Engineer: The target is an ABM domain-containing protein: MNRKAIEMYVVRRWYKTKPGEARRVATLVHRQAQAYHEAGQRGEFRVSYNSYTLPGDQDVVCLEWTDKTLETPTREGHTLPSEALKLGGEVRKLIESQRIEFLELLTIEKFQE

The starting nanobody, numbered sequentially along its chain, is: QVQLQESGGGLVQPGGSLTLSCAASGYTFRLFAMGWFRQAPGKENEGVAAISRKSGSTTYADSVKGRFTISRDNAKDTVYLRMNSLKPEDTAIYYCASGYEFTLDESEFDYWGQGTQVTVSS

Modelled complex:
Amino acid sequence: MNRKAIEMYVVRRWYKTKPGEARRVATLVHRQAQAYHEAGQRGEFRVSYNSYTLPGDQDVVCLEWTDKTLETPTREGHTLPSEALKLGGEVRKLIESQRIEFLELLTIEKFQE
Amino acid sequence: QVQLQESGGGLVQPGGSLTLSCAASGYTFRLFAMGWFRQAPGKENEGVAAISRKSGSTTYADSVKGRFTISRDNAKDTVYLRMNSLKPEDTAIYYCASGYEFTLDESEFDYWGQGTQVTVSS
């Protein structure tokens, strides 16, 4: 059974952290995403960061997940995991900004020859 | 670059009404969920209302249900918050926000306006 055909989109949220906070923010973001995932409100995800150990932009965190559709909101907007809300507030205190990007997953069915 | 600009705040008496507007630019507005948040003096930021991208599905904080209405006009790239039966407890800076999910979780909102003051006093 081929499960790759059901994932359609890649979503990435980038966080610009306060200086020196990238690993701490990445940890909080991971725990928050895990809480949403365990509540059934977000699919598989991963968190990556750069904290002065790699080329590229520094003090950054990337939360990435895949989604079958971009129209799947949480079932009840006011029924949120309490831990996720708490962690979100902690993240907000340690970042300078965040942004989100959306990409469509290139599957064999979408190849353009 | 994404820009959100709130307007419509002001001073109003208890029991009064006010409508906030938020004009969005720099991105494809219809593809984002929108929300209103507020921060009263000495309090944490609180989610007030959120509206989904396409369906117009909404959610509200319990403290404002039945009094506040969020709506959007995708042709004008604008989201609104109609506030009726205002109480002194509604006094706050109100923020417009744009994100992925129609939720009251502020961390799910990536782009934010600068806020507009609403003051409810006799």
């Amino acid at each position: 059974m081929n499960r790759k055909a059901i994932e359609m989109y890649v979503v990435r949220r980038w966080y610009k952290t306060k200086p020196g906070e990238a690993r701490r923010v990445a940890t909080l973001v991971h725990r928050q995403a895990q809480a949403y995932h365990e509540a059934g409100q977000r699919g598989e995800f991963r968190v990556s960061y750069n904290s002065y150990t790699l080329p590229g932009d520094q003090d950054v965190v990337c939360l990435e997940w895949t989604d079958k559709t971009l129209e799947t909101p949480t079932r009840e907007g006011h029924t949120l995991p309490s831990e996720a809300l708490k962690l979100g507030g902690e993240v907000r205190k340690l970042i300078e900004s965040q942004r989100i990007e959306f990409l469509e997953l290139l599957t064999i069915e979408k190849f353009q020859e | 670059q994404v820009q959100l600009q709130e307007s419509g705040g002001g001073l109003v008496q208890p029991g009064g009404s006010l409508t906030l507007s938020c004009a969005a630019s720099g991105y494809t507005f219809r593809l984002f969920a929108m929300g209103w948040f507020r921060q009263a003096p000495g309090k944490e930021n609180e989610g007030v209302a959120a509206i989904s991208r396409k369906s117009g599905s909404t959610t509200y904080a319990d403290s404002v249900k039945g009094r506040f209405t969020i709506s959007r006009d995708n042709a004008k790239d604008t989201v609104y918050l109609r506030m009726n039966s205002l109480k002194p407890e509604d006094t706050a800076i109100y923020y417009c926000a744009s994100g992925y999910e129609f939720t009251l979780d502020e961390s799910e909102f990536d782009y934010w306006g600068q806020g507009t003051q609403v003051t409810v006093s006799s």

Analyst: All structures and binding effects here come from computation, not measurement.

Engineer: Tighter or looser binding after F109→D in the binder's CDR3?

Analyst: Looser, by prediction. Either residue makes a backbone hydrogen bond to target Q98, but binder F32 loses its packing on target I100 and F102, and binder Y100 leaves target W65. The aromatic ring may support the loop indirectly.

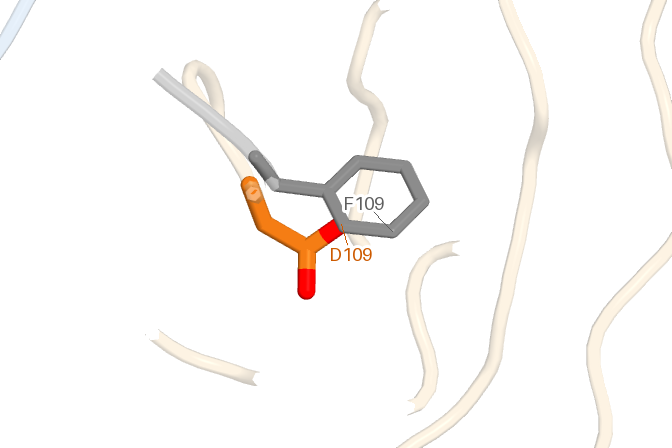
F109→D, with no target residue near enough to draw; close-ups show old side chains gray, new ones orange and target residues blue. Throughout, dashed lines are the polar contacts of just the one model drawn; only those that persist from model to model count as bonds in the text.

Engineer: Do Y100→D, L104→D and Y111→Q, all in CDR3, make this a better binder?

Analyst: No, a far worse one is predicted, with no reliable pose. Binder Y100 normally packs against target V11, W65, L70, I100 and F102 and hydrogen-bonds to D67, while binder Y111 rests on target R99. L104 has no consistent contact. A charge probably suits Y100's hydrophobic patch poorly, though the replacements can't be separated.

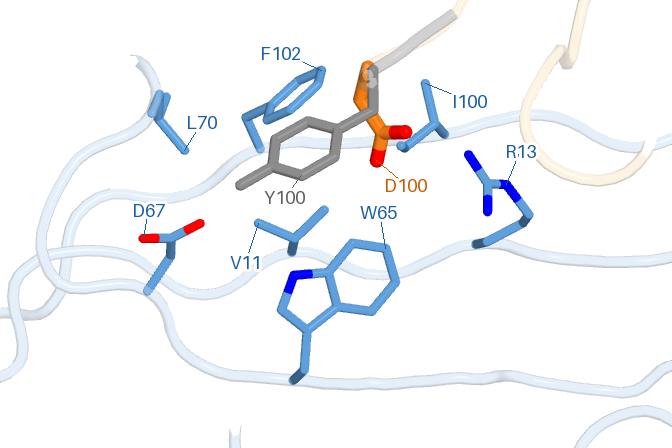
Y100→D, overlaid on the earlier pose, near target V11, W65, L70, I100 and F102.

Engineer: Do Y100→V, L104→S and D110→F reduce binding?

Analyst: Yes, greatly, in the prediction, and the pose is uncertain. Valine is hydrophobic but lacks tyrosine's reach and hydroxyl. Phenylalanine can't reproduce binder D110's salt bridge to target R13 or its hydrogen bond to Q98. Either loss could matter.

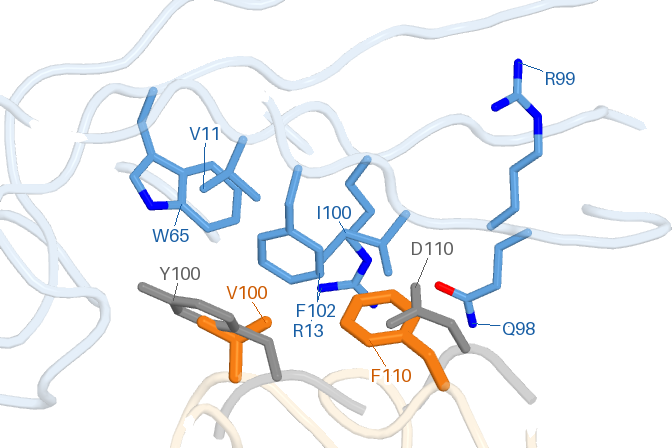
Y100→V and D110→F near target R13, W65, Q98 and I100.

Engineer: Is the F109→Y mutant an upgrade or a downgrade?

Analyst: Neither; a predicted sideways move. The ring and the backbone bond to target Q98 remain. Binder Y100 gains a hydrogen bond to target W65 and binder Y111 packs on target I100, without evident benefit.

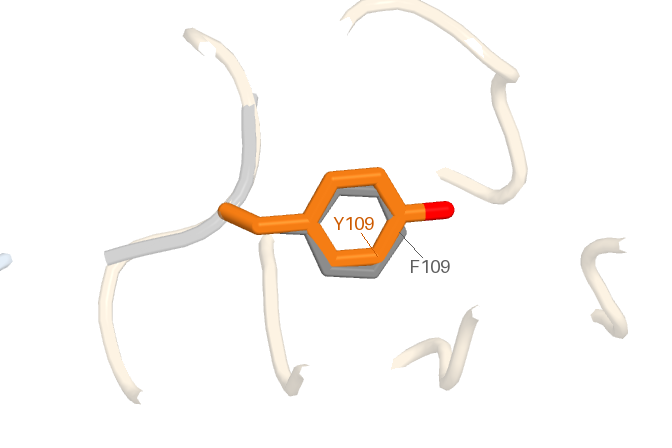
F109→Y, with no target residue close enough to show.

Engineer: After E108→Y in CDR3, how well does it bind?

Analyst: Probably about as well as before, going by the model. Salt bridges to target R13 and R42 give way to packing on R13, Q32 and Y36, which may compensate. The starting sequence remains the working design.

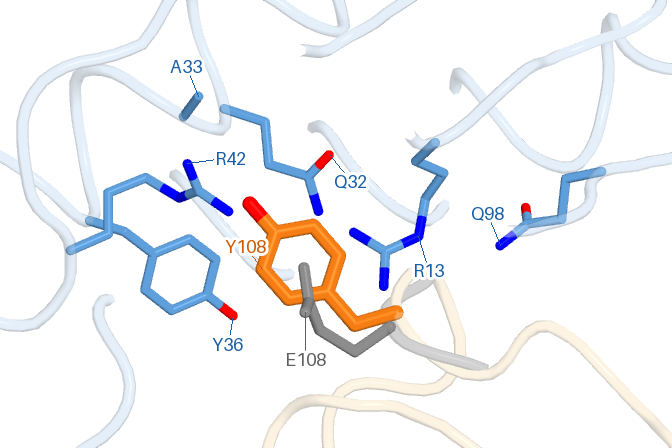
E108→Y among target R13, Q32, Y36 and R42.

Engineer: Pick the word for E106→D, S107→K and Y111→R together: stronger or weaker?

Analyst: Much weaker, as computed, with no dependable pose. In the working design, E106 lies against target R92, and S107 packs on target G88 and hydrogen-bonds to Q32. Adding positive charges near an arginine-rich surface may hurt, but no single replacement can be blamed.

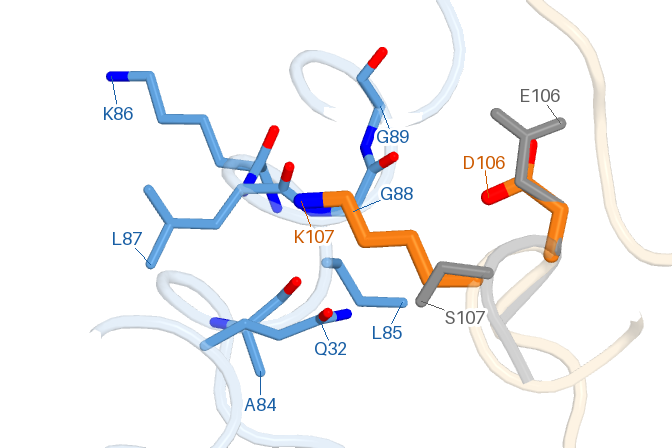
S107→K and E106→D, overlaid on the earlier pose, near target Q32, L85, G88 and G89.

Engineer: Tighter or looser after F102→I, S107→P and Y111→D in the binder's CDR3?

Analyst: Far looser, the model suggests, and it can't place the binder confidently. The rings that pack on target P73 and R99 are gone. Proline also restricts the backbone where S107 bonds to target Q98. Any of these could contribute.

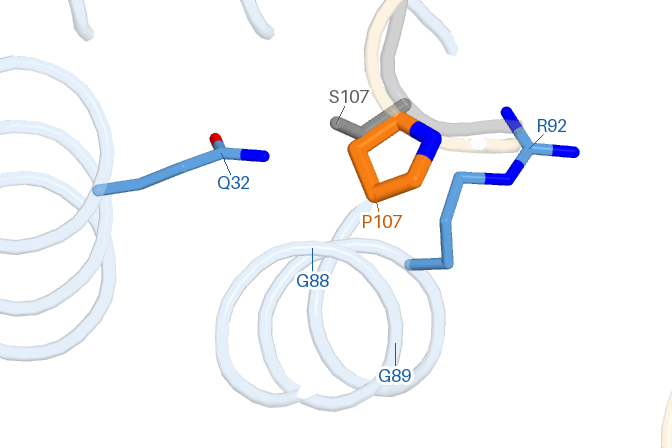
S107→P, overlaid on the earlier pose, beside target Q32, G88, G89 and R92.

Engineer: Does the binder improve with R53→Y in CDR2, plus F102→Y and D110→F?

Analyst: No, it's predicted to be worse, with an uncertain pose. The replacements remove R53, which hydrogen-bonds to target L70's backbone, and again the acid that pairs with target R13. Their separate effects are unresolved.

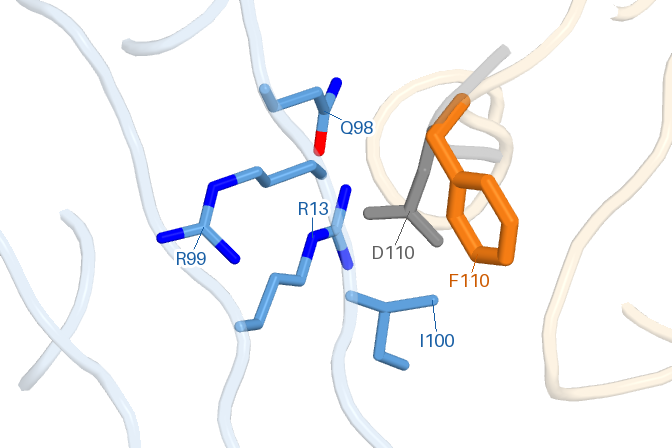
D110→F beside target R13, Q98, R99 and I100.

Engineer: Does D110→P alone reduce binding?

Analyst: Yes, predicted binding falls sharply, and no convincing pose emerges. Aspartate pairs with target R13 and lies along the strand at Q98, R99 and I100. Proline removes the charge and constrains the backbone, and either might explain the drop.

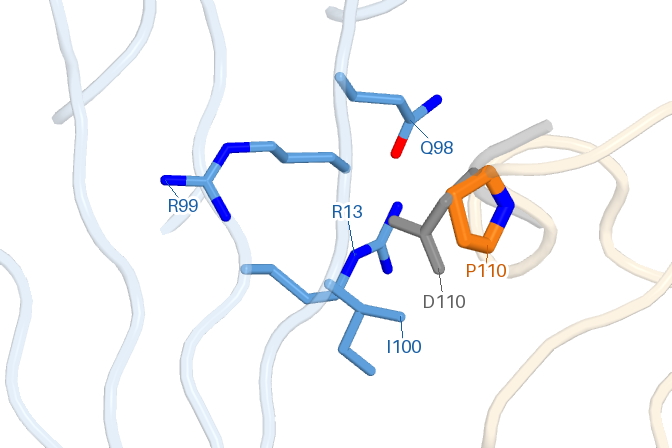
D110→P near target R13, Q98, R99 and I100.

Engineer: Is the mutant with S107→N, F109→M and D110→S an upgrade or a downgrade?

Analyst: A large predicted downgrade, without a trustworthy pose. All three original residues hydrogen-bond to target Q98, the first two through the backbone. Losing the ring at 109 and the acid at 110 may unsettle that stretch.

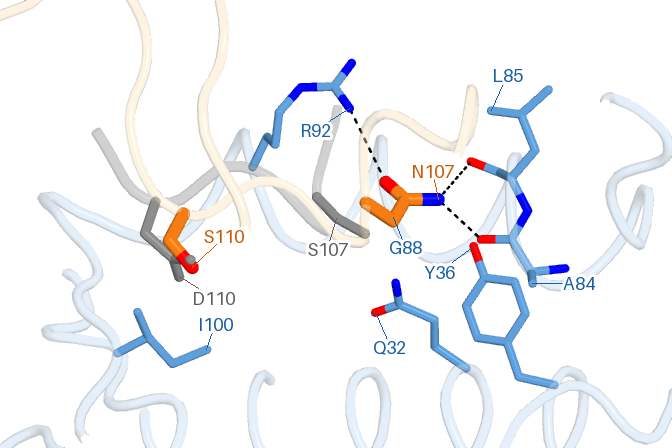
S107→N and D110→S near target Q32, G88, R92 and I100.

Engineer: After F32→Y in CDR1, with L104→N and S107→Y, how well does it bind?

Analyst: Probably about as well as before, by prediction. Binder Y32 keeps target F102 but loses I100, and N104 only grazes target L80. Binder Y107 gives up serine's hydrogen bonds and packs on target G88, G89 and R92, so bulk can fit there. The working design is unchanged.

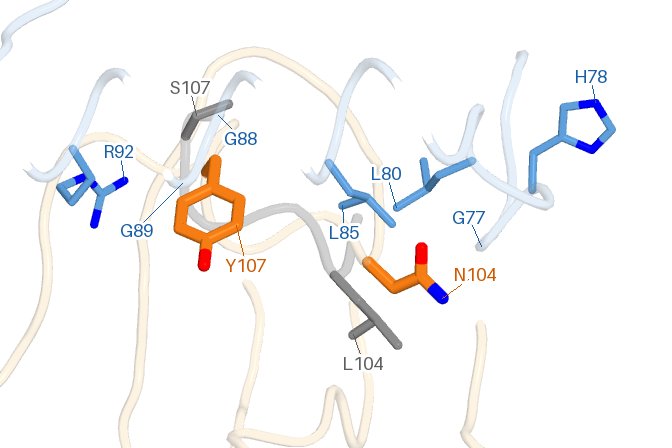
S107→Y and L104→N near target L80, G88, G89 and R92.

Engineer: And S107→G alone: stronger or weaker?

Analyst: Stronger, as modelled. Glycine keeps the backbone bond to target Q98 and drops the contacts with Q32 and G88. Binder E106 gains packing on target G89, and binder F102 on target R75. Perhaps flexibility lets the loop settle against the helix. This becomes the working design.

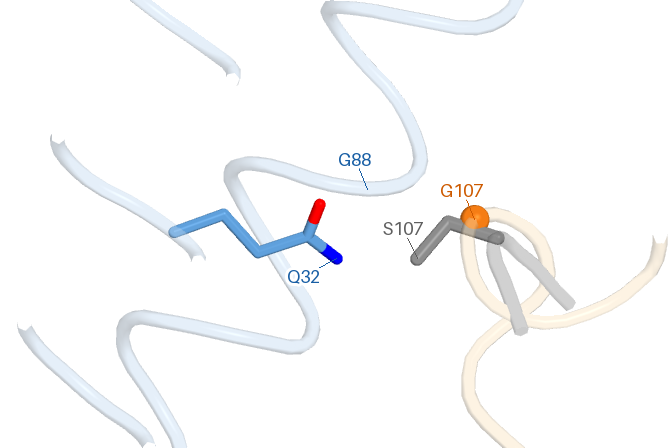
S107→G beside target Q32 and G88.

Engineer: Tighter or looser after E101→D, F102→Y and D110→E in CDR3?

Analyst: Tighter, by prediction. Binder 101 switches its salt bridge from target R42 to R75 and packs on T72. Binder Y102 adds hydrogen bonds with R75, including to its backbone. E110 still packs on target Q98 and R99 but loses the R13 salt bridge, so that pairing appears dispensable here. The gain belongs to the set, and all three carry forward.

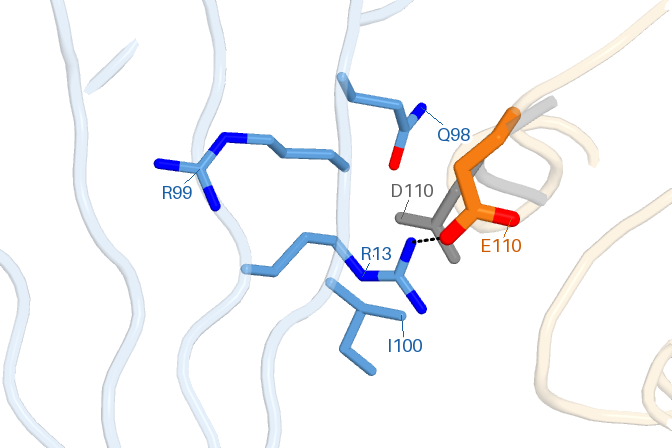
D110→E near target R13, Q98, R99 and I100.

Engineer: Do Y100→N, E106→W and E110→M make a better binder?

Analyst: No, a much worse one in the model, with no reliable pose. They remove the ring on target I100 and F102, the salt bridge to target R92, and the acid alongside target Q98 and R99. Which matters most is unclear.

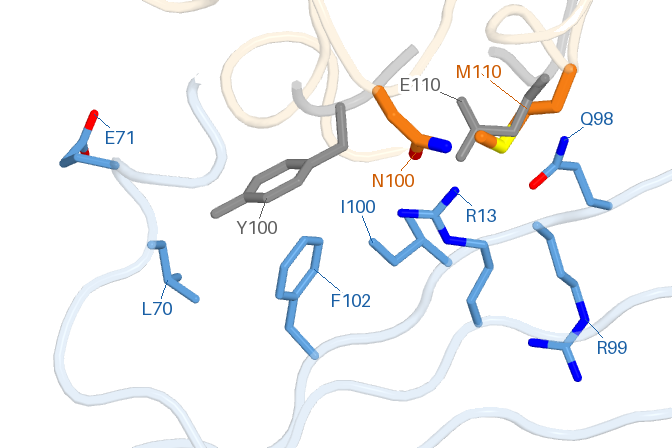
Y100→N and E110→M near target L70, Q98, R99, I100 and F102.

Engineer: Does F109→W reduce binding?

Analyst: No, it increases predicted binding and joins the working design. Tryptophan itself only brushes target Q98, so direct contact doesn't explain this. Binder Y100 gains packing on target T72, and binder D101 reaches target P73 and T74. The larger ring may help shape CDR3.

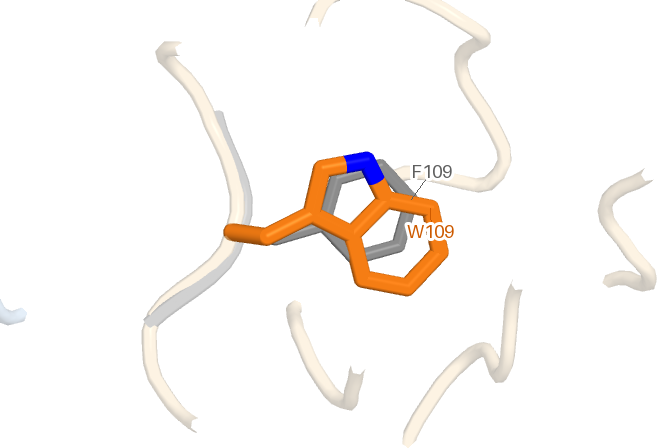
F109→W, with no target residue within drawing range.

Engineer: Are R30→S and L31→N in CDR1, with T103→I in CDR3, an upgrade or a downgrade?

Analyst: A predicted upgrade, and all three are kept. Binder positions 30 and 31 make no lasting contact before or after. Threonine barely reaches the target, whereas I103 packs on target Y36, R75 and L80. That added hydrophobic contact is a plausible cause, though it isn't isolated.

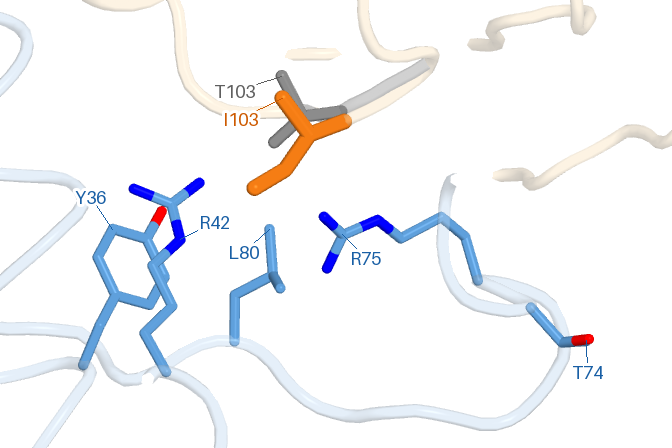
T103→I among target Y36, R42, T74, R75 and L80.

Engineer: Which design comes out best overall?

Analyst: That last mutant, with a confidently modelled interface and far better predicted binding than the start: QVQLQESGGGLVQPGGSLTLSCAASGYTFSNFAMGWFRQAPGKENEGVAAISRKSGSTTYADSVKGRFTISRDNAKDTVYLRMNSLKPEDTAIYYCASGYDYILDEGEWEYWGQGTQVTVSS

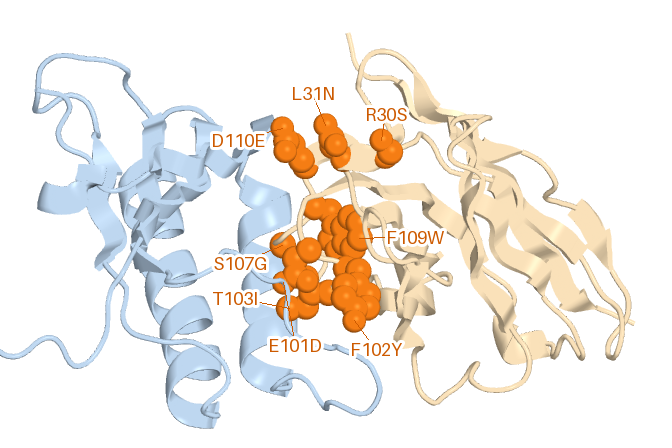
The final complex, target pale blue and binder pale orange, with side chains changed from the start as orange spheres.

Engineer: What does this target want from a binder?

Analyst: The predictions favor an interface carried by CDR3, mixing acids and hydrophobic side chains. Binder D101, E106 and E108 pair with target arginines R75, R92, and R13 with R42, respectively, although 108 also tolerates tyrosine. Binder D105 hydrogen-bonds to target Q32 and Y36.

They also favor a ring at binder 100 against target I100 and F102, tyrosine at 102 by target R75, and isoleucine at 103 against target Y36 and L80. Glycine at 107 and tryptophan at 109, both bonding to target Q98 through the backbone, each help individually. An acid suits 110.

Avoid aspartate at 109 and proline at 110. Be wary of replacing Y100 or Y111, or making 110 uncharged: every such mutant is predicted to bind worse, though mostly with other replacements present.